# Substitutions in a minibinder against an Inovirus Gp2 family protein

A tyrosine on one of the target's helices anchored the modelled site, with a phenylalanine-bearing loop nearby and arginines along the same helix. The target was an Inovirus Gp2 family protein from the Vibrio orientalis group, and the binder was a 64-residue, two-helix minibinder. All structures and binding changes came from computational prediction, not measurement.

Target sequence: MKGVSTKQVWKFKGHFLKVCSGHLGWHPKIIKMFAQQVDLALQSLKSIVAIRFEVFVAEFTKDNAVISYLRRTIVRHLRRSFENLVIGYLWVREQGVGPKQHYHWVLFVDGKRVSKQRLKGMLKELFSRLPFYTLRLTKNGSFLVKNVGDKQFKKLIYRTSYLAKTRTKETCPEGVHDYGVSRLTSSIRER

Starting binder: QEEEEEEDEIDELLDRLFAAMYRLFMRILRRLKKEHGGDSEEVREFRRAMRRFFNDFFRFMARR

The predicted pose of the binder on its target:
Amino acid sequence: MKGVSTKQVWKFKGHFLKVCSGHLGWHPKIIKMFAQQVDLALQSLKSIVAIRFEVFVAEFTKDNAVISYLRRTIVRHLRRSFENLVIGYLWVREQGVGPKQHYHWVLFVDGKRVSKQRLKGMLKELFSRLPFYTLRLTKNGSFLVKNVGDKQFKKLIYRTSYLAKTRTKETCPEGVHDYGVSRLTSSIRER
Amino acid sequence: QEEEEEEDEIDELLDRLFAAMYRLFMRILRRLKKEHGGDSEEVREFRRAMRRFFNDFFRFMARR
């Protein structure tokens, strides 16, 4: 299958990283894009705080505009409290059993400005005002990463690799992208 | 800068409007289910209209 790997180890910038492969494999392109975003952030920041969570939407939609809107709302919410906050993310759409879709997320921010507890609290508070969306924080789903290749980086990549697993039959309509990744390069270097 | 801040304010108002519209639609849907039954054509018609509104709103916001 094009663009799919069944290897359980992935090499990134000289580091060997365990990934969640499964029997159907995983999509290295997605994880590479995310890892590059983390690497870029760590070139300018002393650390990042990352949080893994799920979002359930109240009604089926054919495209991903519903999550693009949520992304903008999350970014605006965080930046109201933390001016010019560096923010990165990956989300992946999954259509589980049943008619509703949900999204697996990893969101990261400047770890010197925002603690794990503060980030979780801000997300909970925001979602309390967004009845179309349901937030689910995952167990042991937050990470403080200081360097590419450190223990927390390896844990973050492993947990994020679950989002990129090849899945049986997705019901996403033709022409819809199943994921979204931040573009920190323009926000960090151009400003 | 002023233009960017004005767009953020509009987006915040749209967030609140959407949340209010969603809550209203859920109240209407609940009343229709109670009055006509959950499998009724009235409920199905309202859910279709509601979904069209949500999809249009998200696509509008995605273009902003």
């Amino acid at each position: 299958m094009k663009g799919v790997s069944t290897k359980q180890v992935w090499k990134f910038k000289g580091h060997f990283l365990k990934v969640c492969s499964g029997h159907l494999g995983w999509h290295p392109k997605i994880i590479k894009m995310f890892a590059q975003q983390v690497d870029l952030a760590l070139q300018s920041l002393k650390s990042i705080v990352a949080i893994r969570f799920e979002v359930f939407v109240a009604e089926f939609t054919k495209d991903n505009a519903v999550i693009s809107y949520l992304r903008r709302t999350i970014v605006r919410h965080l930046r109201r409290s933390f001016e010019n906050l560096v923010i990165g993310y990956l989300w992946v759409r999954e259509q589980g059993v049943g008619p509703k879709q949900h999204y697996h997320w990893v969101l990261f921010v400047d770890g010197k400005r925002v603690s794990k507890q503060r980030l979780k609290g801000m997300l909970k508070e925001l979602f309390s005002r967004l009845p179309f969306y349901t937030l689910r924080l995952t167990k042991n789903g937050s990470f403080l990463v200081k360097n590419v290749g450190d223990k927390q980086f390896k844990k973050l990549i492993y947990r994020t690799s679950y989002l990129a697993k090849t899945r049986t039959k997705e019901t996403c309509p033709e022409g819809v992208h199943d994921y979204g990744v931040s573009r920190l390069t323009s926000s960090i270097r151009e400003r | 800068q002023e233009e960017e801040e004005e767009e953020d304010e509009i987006d915040e108002l749209l967030d609140r409007l959407f949340a209010a519209m969603y809550r209203l639609f859920m109240r209407i849907l609940r009343r229709l289910k109670k009055e006509h039954g959950g499998d009724s054509e009235e409920v199905r018609e309202f859910r279709r209209a509601m979904r069209r509104f949500f999809n249009d709103f998200f696509r509008f916001m995605a273009r902003r």

1. The first candidate was E4R/F54Y. Binder Glu4, in the first helix, had no steady contact, while Phe54, in the second, rested on target Phe132. The pair seemed to leave predicted affinity higher and was carried forward. Tyr54 kept Phe132 and added target Glu59, whereas Arg4 found no partner, making the tyrosine the likelier contributor.

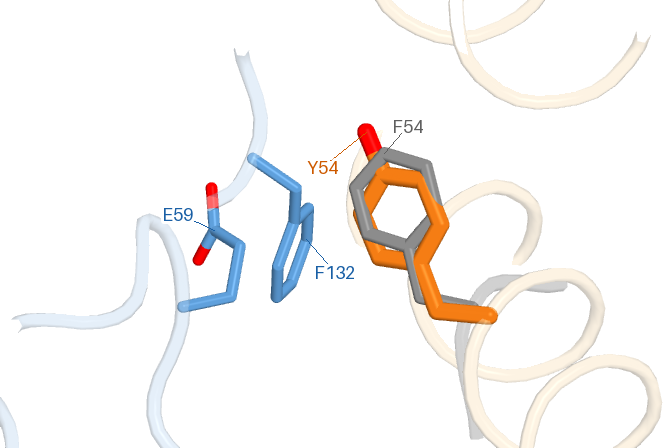
F54Y beside target Glu59 and Phe132, with the old side chain gray, the new one orange and target residues blue. Dashes in these pictures mark polar contacts in a single prediction; some don't hold up in repeat predictions, and the text doesn't count them.

2. M61A shortened a second-helix methionine that lay against target Tyr69 and made a backbone hydrogen bond to target Arg72. Swapping in alanine was predicted to give a much weaker binder. Ala61 still touched Tyr69 but lost the hydrogen bond, and its methyl group probably covered the ring poorly.

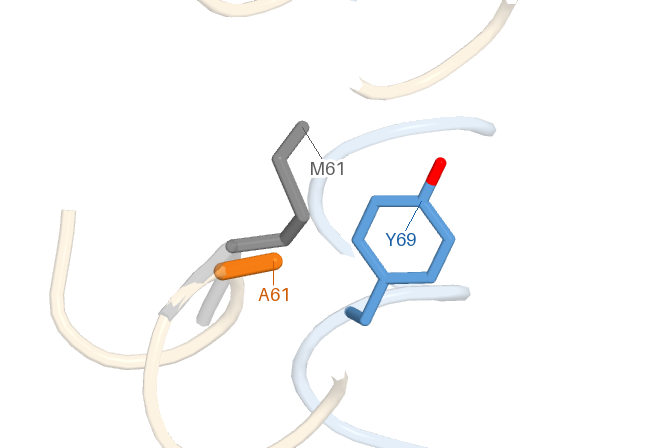
M61A beside target Tyr69.

3. A62V enlarged a residue near the second helix's end that only grazed target Ala65, Ser68 and Arg72. In short, predicted binding improved, and the substitution was kept. Val62 nestled against target Ala65, Ser68 and Tyr69 and made a backbone hydrogen bond to Arg72. Its branched side chain plausibly filled space that alanine had left open.

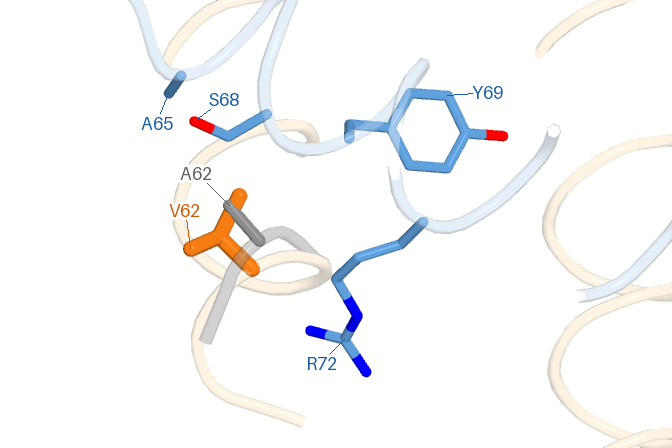
A62V beside target Ala65, Ser68, Tyr69 and Arg72.

4. M61A was tried with Val62 in place, where Met61 still contacted target Tyr69 and Arg72. It made the modelled binder much looser than the best design so far. Ala61 kept both contacts, so the hydrogen bond could not explain both results. Binder Phe57 slipped off Tyr69, suggesting that methionine's bulk supported the surrounding packing.

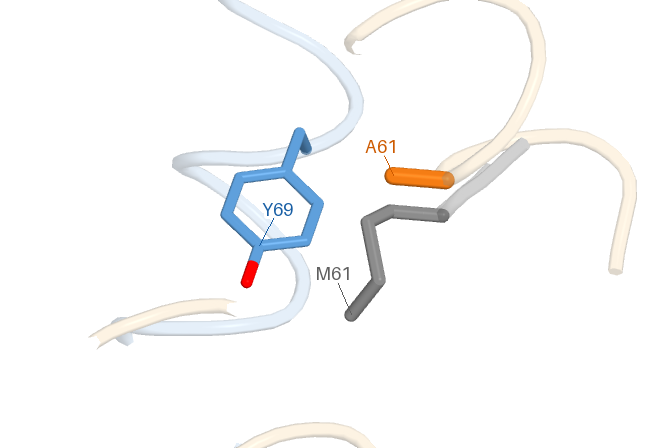
M61A next to target Tyr69.

5. D15N/M61A combined the same truncation with a change at first-helix Asp15, which hydrogen-bonded to target Tyr69 and formed a salt bridge with target Arg76. Binding was expected to be much weaker. Asn15 kept the hydrogen bond and packed against target Tyr69 and Leu130 but lost the salt bridge. Ala61 retained its contacts, although M61A alone could have accounted for the drop.

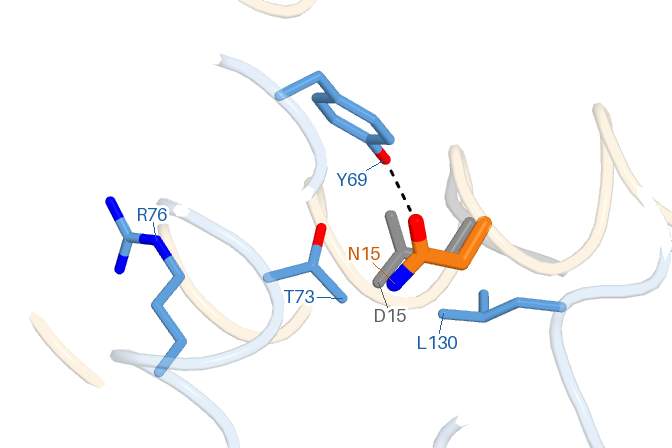
D15N beside target Tyr69, Thr73, Arg76 and Leu130.

6. Y54V/R63Q replaced binder Tyr54, which lay against target Glu59 and Phe132, and Arg63, which brushed target Arg72. In silico, the pair lowered affinity sharply. Val54 reached only Phe132, and Gln63 had no steady partner. Valine's short reach and poor fit to helices may have mattered, but the two substitutions were not separated.

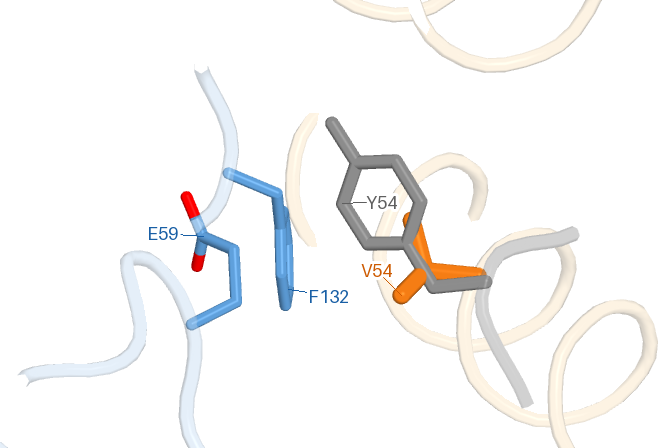
Y54V beside target Glu59 and Phe132.

7. Y54N/R59W changed that tyrosine along with binder Arg59, a salt-bridge partner of target Asp63. Predicted affinity appeared far lower. Asn54 made no lasting contact, while Trp59 settled against target Glu59, Val66 and Phe132. The new ring apparently could not make up for losing both the tyrosine's packing and the charge pair.

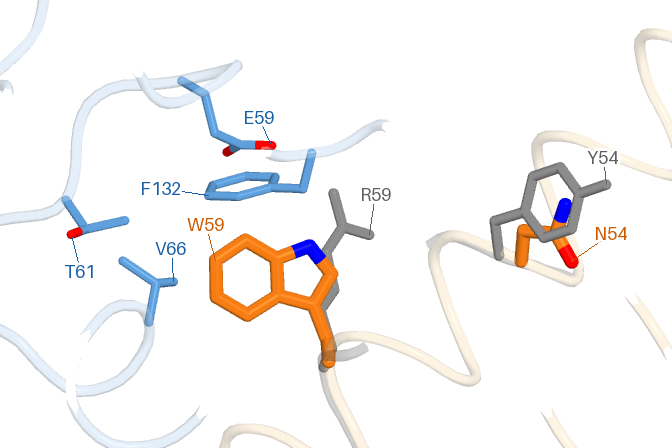
Y54N/R59W near target Glu59, Thr61, Val66 and Phe132, with the old binder laid onto the new pose.

8. F18Y/R47M altered first-helix Phe18, which touched target Phe132, and second-helix Arg47, which paired with target Glu59. The swap was predicted to leave a much weaker binder. Tyr18 contacted target Leu130, Phe132 and Tyr133 and hydrogen-bonded to the Phe132 backbone, but Met47 scarcely reached Glu59, and binder Tyr54 lost it too. Either the missing salt bridge or the cost of burying a hydroxyl could have been responsible.

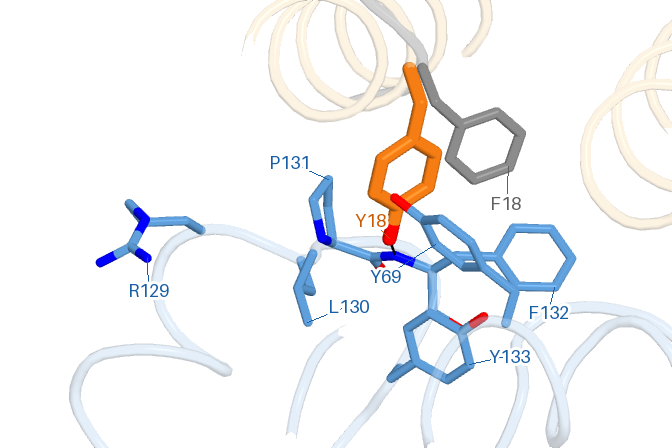
F18Y beside target Tyr69 and the stretch from Arg129 to Tyr133.

9. Y22F/M26Q changed two first-helix residues: Tyr22 sat against target Ala58, Pro131 and Phe132, and Met26 had no steady contact. The forecast, in brief, was better binding, and both were carried forward. Phe22 kept the same partners, and Gln26 just brushed target Glu59. This nonpolar patch may have preferred a ring without a hydroxyl, but the contacts did not explain the gain.

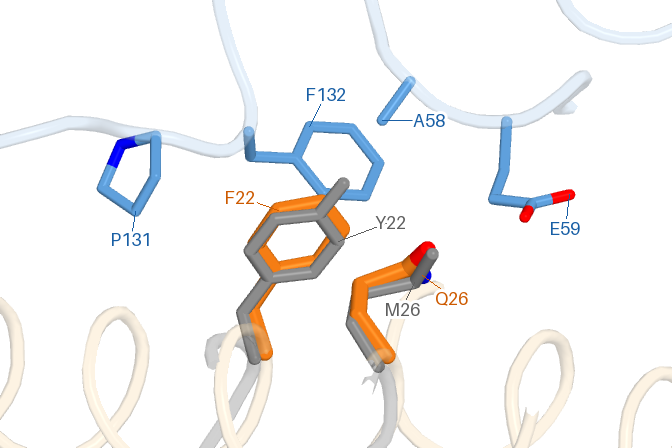
Y22F/M26Q beside target Ala58, Glu59, Pro131 and Phe132.

10. E12D/D56N shortened first-helix Glu12, which paired with target Arg80, and neutralized second-helix Asp56, which had no steady partner. The modelled binder was neither tighter nor looser, so neither substitution was kept. Asp12 bridged target Arg76 and Arg80, while Asn56 stayed unengaged. The added salt bridge perhaps counted for little because other binder acids already served Arg76.

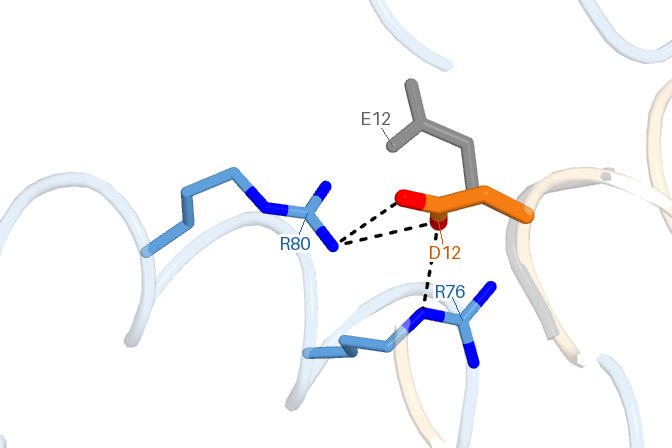
E12D beside target Arg76 and Arg80.

11. E12D/F18L changed the binder's glutamate at target Arg80 and its phenylalanine on target Phe132. Expected binding was weaker than for the best design so far. Asp12 again bridged both arginines, and Leu18 still touched Phe132. Since E12D had seemed harmless, leucine was probably a poorer match than phenylalanine for the target's aromatic ring.

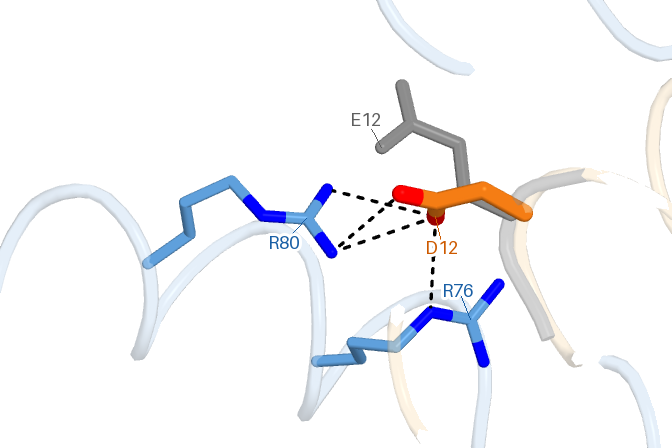
E12D near target Arg76 and Arg80.

12. E7N/M61A replaced first-helix Glu7, which had no steady contact, and binder Met61, which engaged target Tyr69 and Arg72. In silico, affinity fell. Asn7 found no partner and Ala61 kept both of methionine's, so the contacts offered little explanation, though lost bulk fitted every M61A candidate.

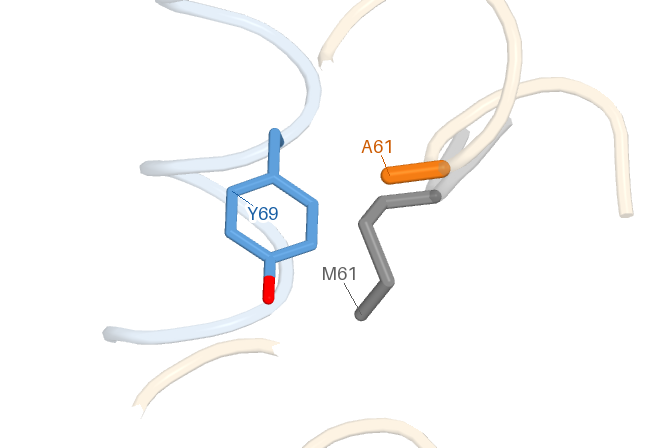
M61A near target Tyr69.

13. D15Q/Y54I altered binder Asp15, partner of target Tyr69 and Arg76, and binder Tyr54, partner of target Glu59 and Phe132. The pair seemed to leave computed affinity lower. Gln15 traded its old contacts for a hydrogen bond to target Thr73 and packing against target Leu130, while Ile54 kept the tyrosine's partners. The lost charge, the lost ring or both may have been the cause.

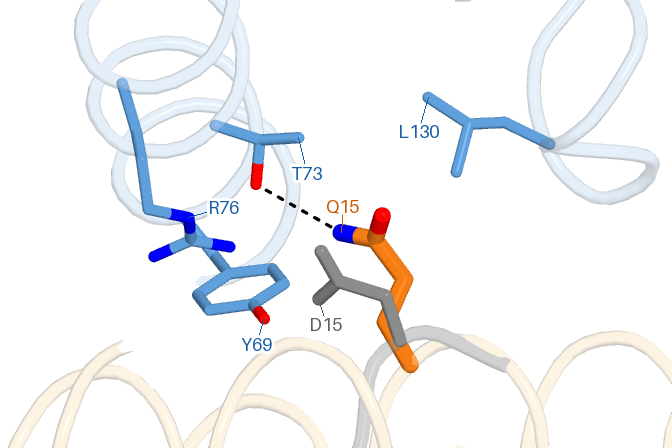
D15Q beside target Tyr69, Thr73, Arg76 and Leu130.

14. E12D/Y54F shortened the binder's acid at target Arg80 and removed the hydroxyl from its tyrosine on target Glu59 and Phe132. Swapping these in gave a weaker binder in the prediction. Asp12 bridged both arginines, while Phe54 kept Phe132 but lost Glu59. This mirrored the first candidate and suggested that the hydroxyl's extra reach mattered.

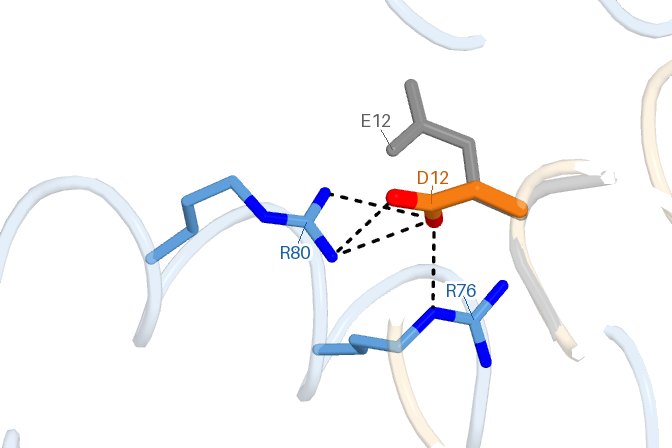
E12D with target Arg76 and Arg80.

15. E12D was then made alone, at the binder glutamate that paired with target Arg80. The prediction, in short, was no real change, and Glu12 stayed. Asp12 again reached target Arg76 as well. Its neutrality pointed to F18L and Y54F as the costly substitutions in candidates 11 and 14.

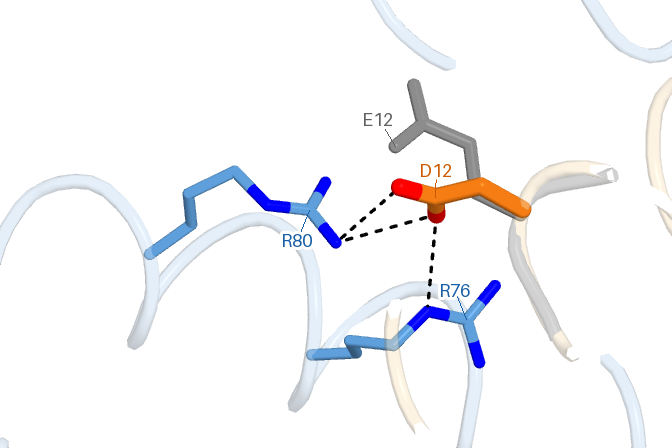
E12D next to target Arg76 and Arg80.

16. D15N/A19L changed binder Asp15, on target Tyr69 and Arg76, and binder Ala19, one turn along against target Pro131. The pair made the modelled binder far looser. Asn15 kept the Tyr69 hydrogen bond but lost the salt bridge, and Leu19 still met Pro131. Binder Asp8 and Asp11 stopped packing against Arg76, and Glu12 released target Arg80, so lost charge or added bulk may have shifted the first helix.

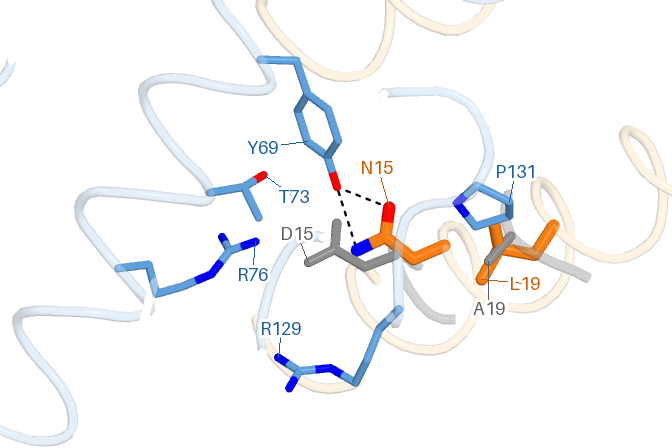
D15N/A19L beside target Tyr69, Thr73, Arg76, Arg129 and Pro131.

17. D15E/F22W lengthened that same aspartate and enlarged the binder's ring on target Ala58, Pro131 and Phe132. Binding was expected to be on par with the best design so far, and neither was adopted. Glu15 lost the Tyr69 hydrogen bond but paired with target Arg76 and Arg129 and touched Leu130, while Trp22 added target Glu59. Keeping an acid and an aromatic ring may have sufficed, though opposing effects could have cancelled.

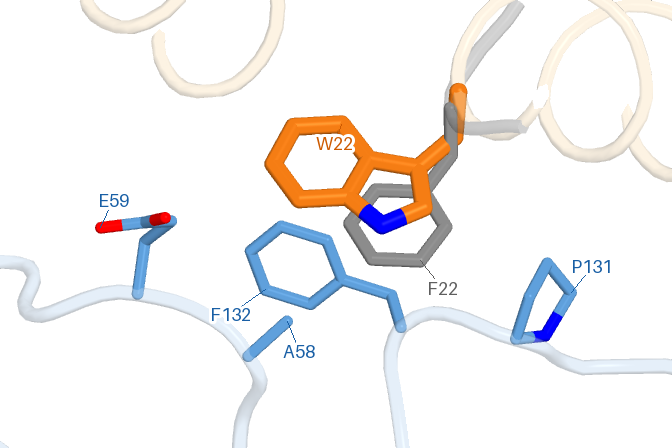
F22W beside target Ala58, Glu59, Pro131 and Phe132.

The best design overall was candidate 9, carrying E4R/Y22F/M26Q/F54Y/A62V. It was predicted to bind far better than the starting binder, with a confidently modelled interface.

Final binder: QEEREEEDEIDELLDRLFAAMFRLFQRILRRLKKEHGGDSEEVREFRRAMRRFYNDFFRFMVRR

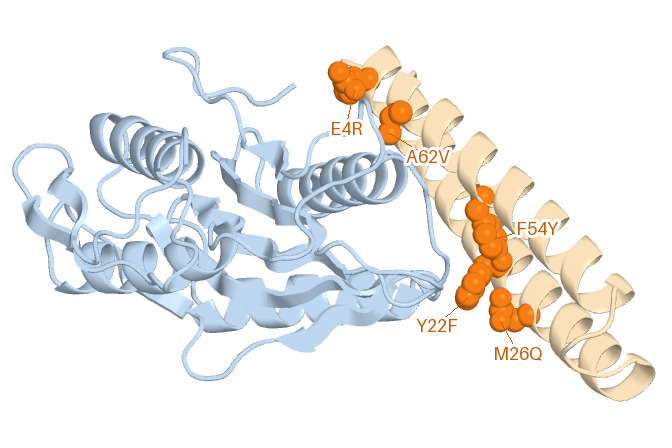
The final complex, with the target pale blue, the binder pale orange and side chains that differ from the start as orange spheres.

The predictions favored nonpolar cover for target Tyr69, supplied by binder Phe57, Phe58, Met61 and Val62. The long methionine at 61 and the branched valine at 62 each outperformed alanine. Around target Pro131 and Phe132 they favored aromatic binder residues: phenylalanine at 18, phenylalanine or possibly tryptophan at 22, and tyrosine at 54, which also reached target Glu59.

Around that core, the favored designs had complementary charges, with binder acids at 11, 12 and 15 facing target Arg76 and Arg80, and binder Arg47 and Arg59 facing target Glu59 and Asp63, respectively. The clearest change to avoid was alanine at binder position 61. On evidence from paired substitutions only, the predictions also disfavored neutralizing binder positions 15, 47 or 59, enlarging Ala19, and replacing Phe18 or Tyr54.